# Side-chain changes in a minibinder against a bacterial four-helix bundle protein

The target, a bacterial four-helix bundle protein: MNNLVLNSKYPLEERTAKFGEDIIRFCSGLSLNTITQPVVNQLIRSGTGIGANYMEANGGSSRKDFQNKIYICKKETQETKHWLRMMKVCFPERLDTIEKLWAEAQELTLIFSKIVSTLKNGKELVKTSN

The starting minibinder, 69 residues long: PSEEEVEEARRLARELLRSPGVSQKEKNRIYTLVGYYDYLMENRGMEGVDPEYPFEELRALLERLAREQ

Modelled complex:
Amino acid sequence: MNNLVLNSKYPLEERTAKFGEDIIRFCSGLSLNTITQPVVNQLIRSGTGIGANYMEANGGSSRKDFQNKIYICKKETQETKHWLRMMKVCFPERLDTIEKLWAEAQELTLIFSKIVSTLKNGKELVKTSN
Amino acid sequence: PSEEEVEEARRLARELLRSPGVSQKEKNRIYTLVGYYDYLMENRGMEGVDPEYPFEELRALLERLAREQ
Repeated sequence: MNNLVLNSKYPLEERTAKFGEDIIRFCSGLSLNTITQPVVNQLIRSGTGIGANYMEANGGSSRKDFQNKIYICKKETQETKHWLRMMKVCFPERLDTIEKLWAEAQELTLIFSKIVSTLKNGKELVKTSN
Repeated sequence: PSEEEVEEARRLARELLRSPGVSQKEKNRIYTLVGYYDYLMENRGMEGVDPEYPFEELRALLERLAREQ
């Protein structure tokens, strides 16, 4: 059973890669036409771009460069949510999978937002939750 | 992780972030893992959220870097 990754049991690098794989796997099963093909192409680009940009960010040597590249990762997650909204029109019969992908893209958006905030703040694990 | 383990990790992270012996690449890694762990803790009641693994990854990184100092 191939399940979407909706949890934190993977390093973030792996989690973003798995998301891109899930996008590819989902799109590979679709029957395309002249209208839907451009939308699917955009979804694949943005969805796989999240992990690609994260890998590039990890190669950066400055704090500011890293922060900028994390912003790009966040931007890609937001664009992916947009294309997934378009996919609901293109493939209404696949709504369940589309919504699961959307939920993971939203989680990644929030994760990258938190990482940027942590970089700006300079503080870390300030609170202990129990 | 226990409250004591988290506080020790926080102290060590702050120390390593100030250390000139830790590369910016590794400091970026610390910030990433802290941010990821913090996000997951804020959402720990949600399905599929398991902060334990990112914490272990953070702790392993911090301990390695400390040994290298």

The site combined the target's N-terminal region (S8 to R15), the stretch from S61 to F66, and a helical face running from E107 to V126. The binder met it mainly with helix 2, with further contacts from helix 1, helix 3 and the loop before helix 3. All structures and binding effects described here were computed, and none was measured in a laboratory.

Each variant was built on the best design so far, called the template, and compared with it.

## E42F/D50E

The E42F/D50E variant's predicted engagement with the target faded sharply. In the template, binder E42 on helix 2 formed a salt bridge with target K114, and the backbone of binder loop residue D50 hydrogen-bonded to target S8. The variant could not be placed reliably, leaving its contacts unknown. Phenylalanine cannot form a salt bridge, which may have mattered, but the two changes were not separated.

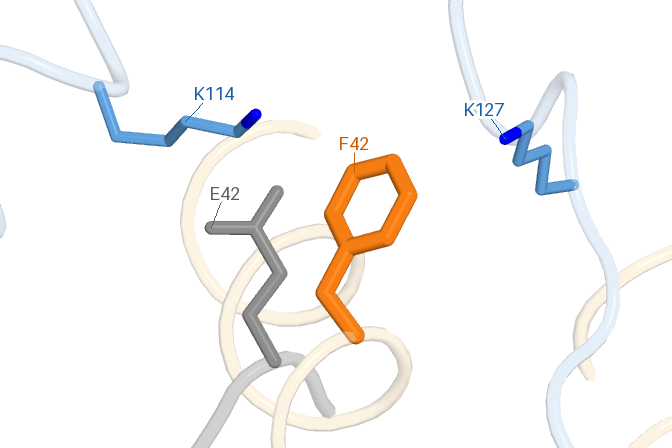
E42F near target K114 and K127, with the variant laid onto the template's pose, the old side chain gray, the new one orange and target residues blue. These views use one predicted model apiece and draw its polar contacts as dashes; the description keeps to bonds found in a majority of the models.

## R10L/Y36I

When R10L/Y36I was introduced into the template, predicted binding weakened. Binder R10 on helix 1 had hydrogen-bonded to the backbone of target L125, whereas leucine only grazed that residue. Binder Y36 on helix 2 had rested against target L12 and I111 and hydrogen-bonded to R15; isoleucine kept only L12. The binder shifted, and its Y53 left target P11. A shorter side chain with no hydroxyl plausibly suited position 36 less well.

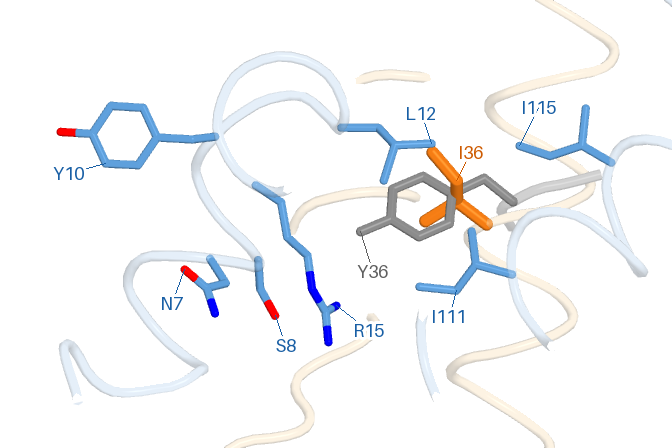
Y36I among target residues including L12, R15 and I111.

## T32A/E47P

T32A/E47P was predicted to be indistinguishable from the template. On helix 2, binder T32 had lightly brushed target L12, Y54, F66 and I115, while alanine settled against I115. In the binder's loop, E47 had no stable partner, and proline just reached target V5. Neither original side chain seemed to have much interaction to lose.

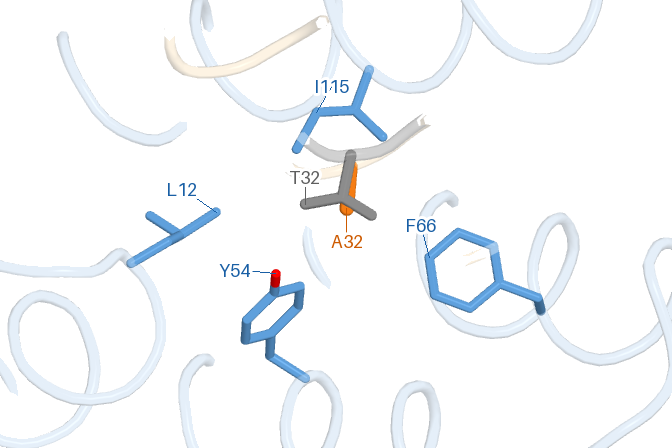
T32A with target L12, Y54, F66 and I115.

## R10F/K25H

The R10F/K25H variant's modelled engagement remained steady. Phenylalanine lay against target V126 but gave up the arginine's hydrogen bond to L125. On helix 2, histidine skimmed target N58 and G60, as lysine had. Binder L17 gained contact with target K123, so small gains and losses may have cancelled.

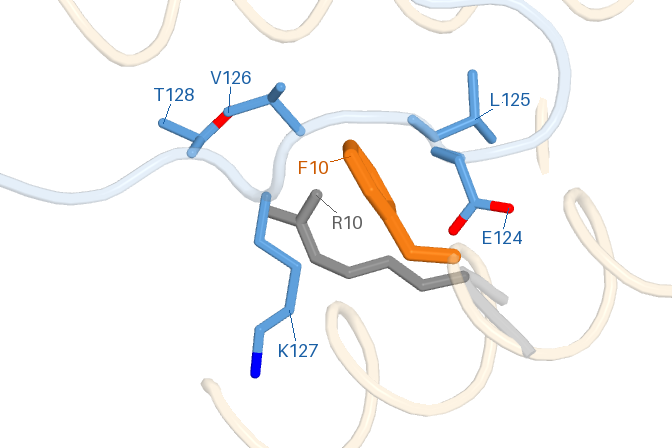
R10F beside target E124 through T128.

## N28H/Y36A

With N28H/Y36A in the template, predicted binding was greatly weakened. Binder N28 on helix 2 had leaned on target F66, and binder Y36 had spanned target L12, R15 and I111. No dependable arrangement emerged for the variant. Alanine offers neither a ring nor a hydroxyl, a plausible cause of the loss, although the histidine could have contributed.

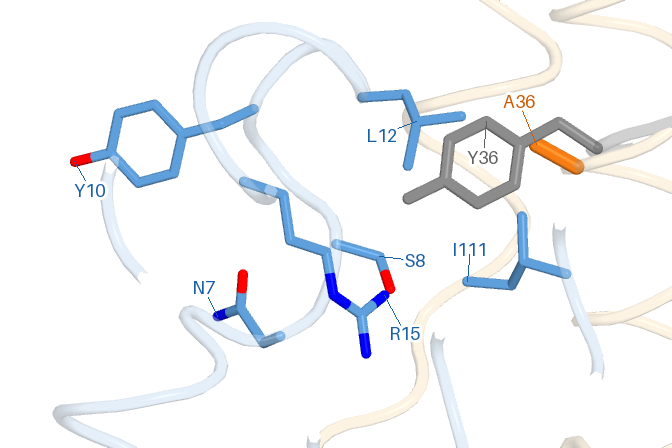
Y36A with nearby target residues, including L12, R15 and I111.

## K25R/E47P

K25R/E47P was computed to bind about as well as the template, which was still the starting design. Arginine turned a glancing contact into a hydrogen bond with the backbone of target N58, and proline again brushed target V5. Binder R14 also bonded to the backbone of target L125. Such bonds may add little because they replace bonds to water.

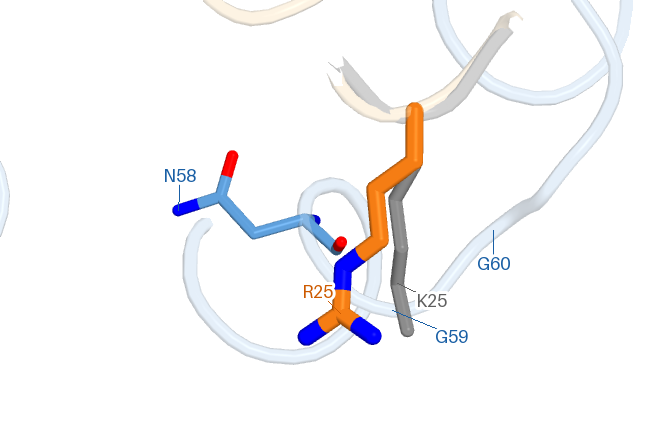
K25R beside target N58, G59 and G60.

## R10L

The R10L variant's predicted engagement intensified, and it became the template. Leucine lost the arginine's hydrogen bond and close packing around target L125 and V126, keeping only a faint touch on L125. Elsewhere, binder D50 gained contact with target K9. These contacts did not readily explain the gain. However, since R10L helped on its own, the earlier loss with R10L/Y36I pointed to Y36I.

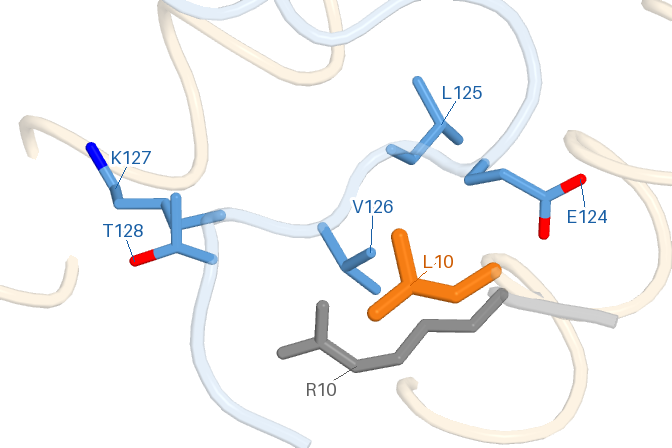
R10L beside target E124 through T128.

## D50Q

When D50Q was introduced, computed binding weakened. Glutamine kept both the backbone hydrogen bond to target S8 and the contact with K9, although binder Y53 lost contact with target Y10. The short, negatively charged aspartate may have suited this loop and the nearby lysine better. That reading also fitted E42F/D50E, which kept the charge at position 50 but lengthened the side chain.

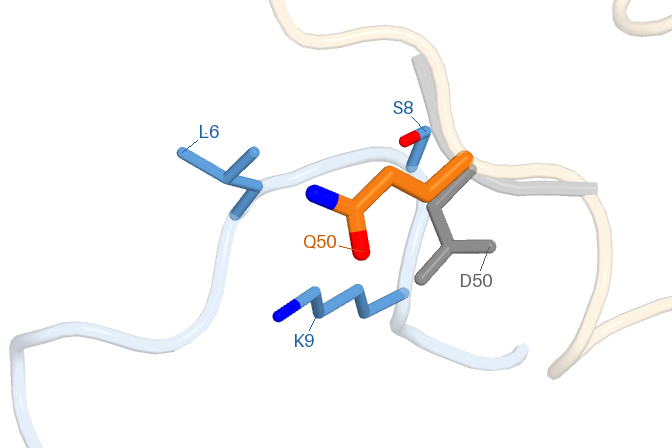
D50Q with target L6, S8 and K9.

## Q24E/N28F

Q24E/N28F was predicted to be looser than the template. Binder Q24 on helix 2 had lain against target S62 and R63, whereas glutamate scarcely reached S61. Phenylalanine at binder position 28 kept target F66 and spread onto S62 and R63, but contacts with target K9, Y10 and K123 disappeared elsewhere. The larger ring may have crowded its neighbour and altered how the binder sat, though neither change was tested alone.

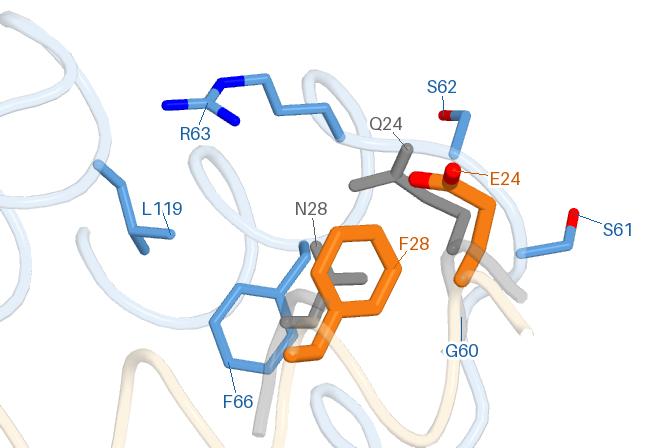
Q24E and N28F near target S61, S62, R63 and F66.

## M46R/P54A

The M46R/P54A variant's modelled engagement strengthened, and both changes were carried forward. In the binder's loop, M46 had only brushed target E107, while arginine formed a salt bridge with it. On helix 3, P54 had grazed target S8 and Y10, and alanine made no lasting contact. Binder Y36 lost a hydrogen bond to the backbone of target Y10. The new charge pair offered one explanation, but alanine could also have helped by altering helix 3.

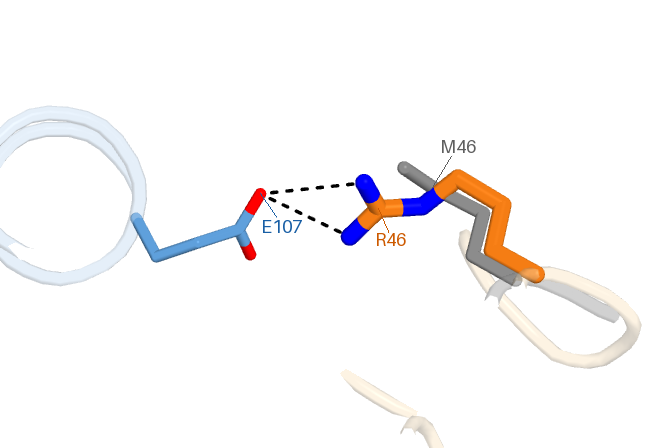
M46R with target E107.

## N28Q/D38Y

Introducing N28Q/D38Y greatly weakened predicted binding. In this template, binder N28 contacted target F66 and hydrogen-bonded to the backbone of S61, while binder D38 on helix 2 formed a salt bridge with target K114. The variant adopted a different pose, with glutamine against target L110 and tyrosine against target K9. One or both larger side chains may have fitted poorly in the original arrangement.

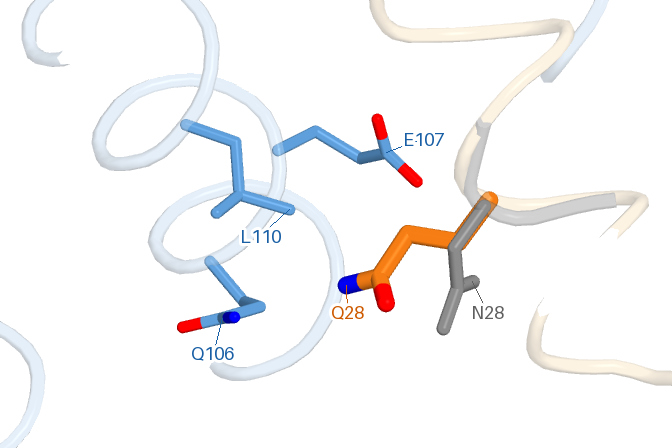
N28Q near target Q106, E107 and L110, with the old binder laid onto the new pose.

## L10R/L61Y

L10R/L61Y was predicted to be tighter than the template and replaced it. Binder L10 had by now been resting on target V126, but the restored arginine had no steady partner. Neither leucine nor tyrosine at position 61, on helix 3, held a target contact. Binder Y36 regained its bond to the backbone of target Y10, while binder D38 lost its salt bridge to target K114. Direct contacts did not explain the gain; an indirect effect of Y61 on the binder's fold was possible but untested.

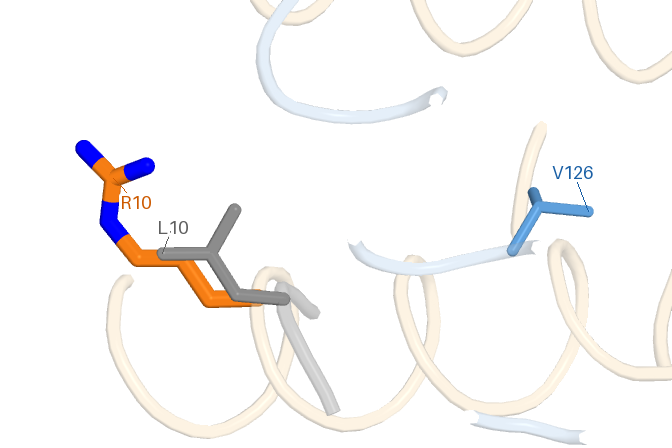
L10R with target V126.

## L40Y/Y53H

The L40Y/Y53H variant's computed engagement fell steeply. Binder L40 on helix 2 had only skimmed target S8 and R15, whereas tyrosine hydrogen-bonded to both. On helix 3, histidine kept Y53's contact with target K9. Binder Y36, however, lost its own bond to target R15. The new tyrosine may have competed for that arginine, although a cost from Y53H could not be excluded.

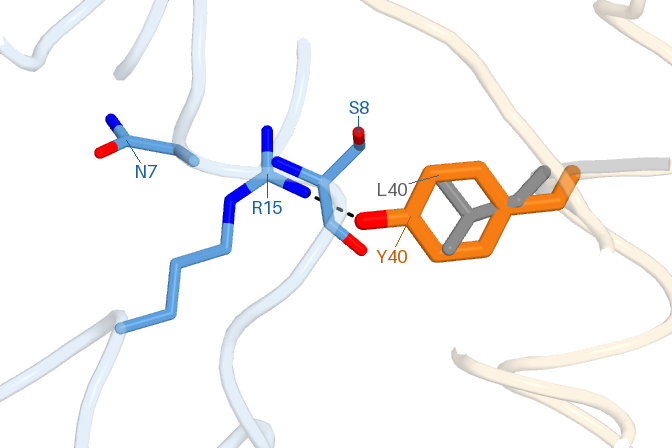
L40Y with target N7, S8 and R15.

## T32A

When T32A was introduced alone, predicted binding was essentially unchanged, and the template kept its threonine. That residue had sat against target Y54, while alanine made only light contact with Y54, F66 and I115. As in T32A/E47P, binder N28 gained a hydrogen bond to the backbone of target S62, perhaps compensating for the smaller side chain.

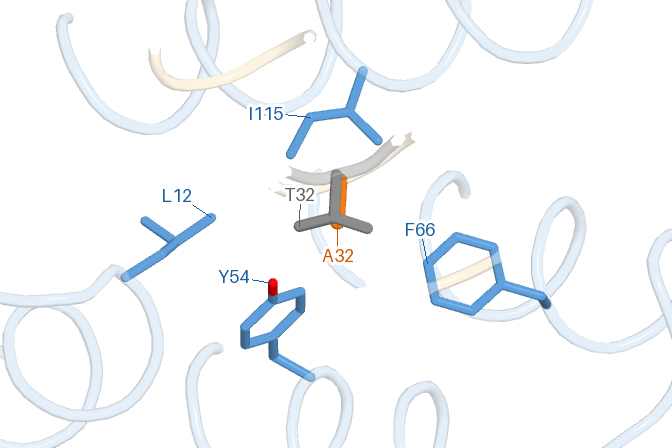
T32A among target L12, Y54, F66 and I115.

## N28D/Y53H

N28D/Y53H was modelled as far looser than the template. Aspartate kept target F66, reached L119 and hydrogen-bonded to Q67, while histidine bonded to the backbone of target K9. Against those gains, binder Q24 lost target S62, and binder Y31 lost both its packing and its hydrogen bond with target R63. That disruption may have outweighed the new contacts. Y53H had also appeared in another large loss, so it too was suspect.

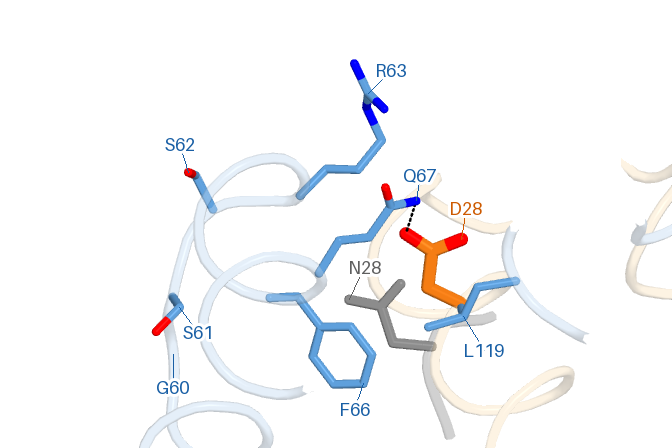
N28D with target residues including R63, F66, Q67 and L119.

## D38K/L40P

The D38K/L40P variant's predicted engagement dropped sharply. Binder D38 had been in marginal contact with target K114; lysine pressed against that like-charged residue and hydrogen-bonded to the backbone of target E124. Proline lost the leucine's light contacts, and the bonds from binder Y36 to target R15 and binder G48 to target S8 vanished. Charge repulsion and distortion of helix 2 by proline were both plausible causes.

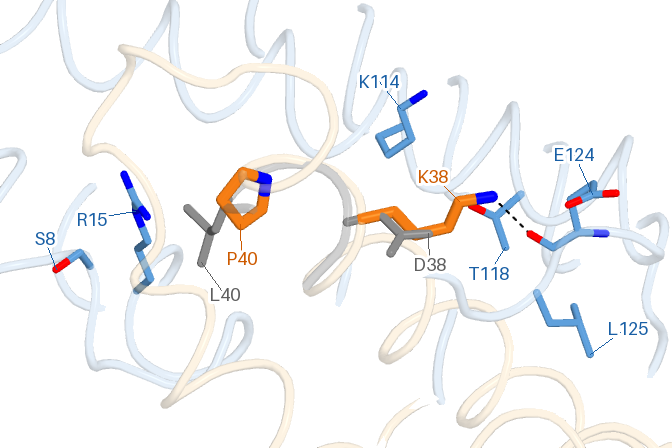
D38K and L40P with target residues including S8, R15, K114 and E124.

## G35K/Y36F

With G35K/Y36F in the template, computed binding was much weaker. Binder G35 on helix 2 had lightly touched target K114, I115 and T118, while binder Y36 hydrogen-bonded to target R15 and the backbone of Y10. The variant yielded no trustworthy complex. Lysine may have been too large for the glycine's space, and phenylalanine lacks tyrosine's hydrogen-bonding hydroxyl, so either could have been responsible.

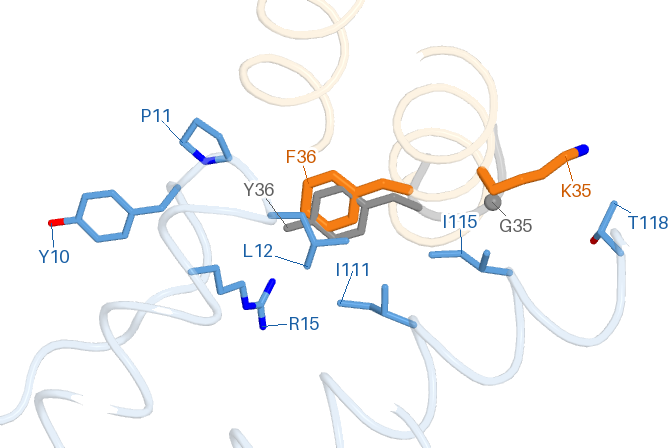
G35K and Y36F with target residues including Y10, R15, I115 and T118.

## The final design: M46R/P54A/L61Y

The best design overall was the template that resulted from L10R/L61Y: PSEEEVEEARRLARELLRSPGVSQKEKNRIYTLVGYYDYLMENRGREGVDPEYAFEELRAYLERLAREQ

Because position 10 had returned to arginine, it differed from the start only by M46R/P54A/L61Y. Its predicted binding was far better than the starting design's, and its interface was modelled with confidence.

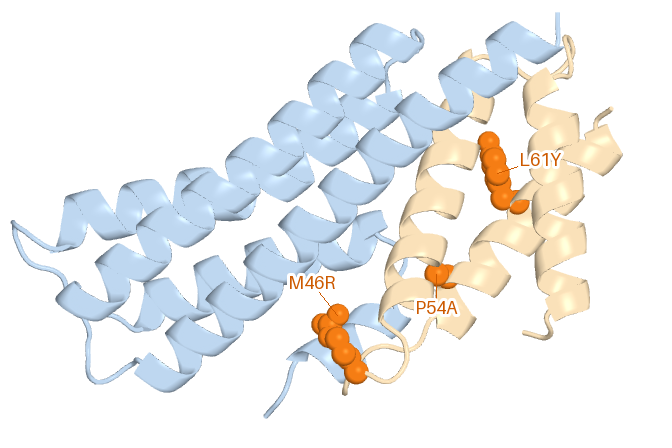
The final complex, with the target pale blue, the binder pale orange and the side chains changed by M46R/P54A/L61Y as orange spheres.

## What this target wanted from a binder

The predictions favored an interface carried by tyrosines on binder helix 2, each combining ring packing with hydrogen bonding. Y31 met target R63, T118, L119 and G122. Y36 covered target P11, L12 and I111 while bonding to Y10 and R15. Y39 lay against target L110, I111 and K114 and bonded to E107. Of these, only Y36 was varied, and every variant replacing it lost ground.

Around that core, the favored design matched the target's charges, with binder E42 opposite target K114 and binder R46 opposite target E107. It kept the modest amides Q24 and N28 against the target's S61 to F66 stretch, and D50 and Y53 beside target S8 and K9. Binder A54 and Y61 came with gains despite lacking steady contacts, while positions 10, 25, 32 and 47 tolerated substitution.

The predictions argued most directly against shrinking binder Y36 or replacing D50 with glutamine. On the weaker evidence of paired changes, they also disfavored replacing N28 or E42, adding bulk at 35 or 40, placing lysine or tyrosine at 38, histidine at 53, or proline within helix 2. Variants that gained new contacts while breaking those of binder Y31 or the link from binder Y36 to target R15 were predicted to bind less well.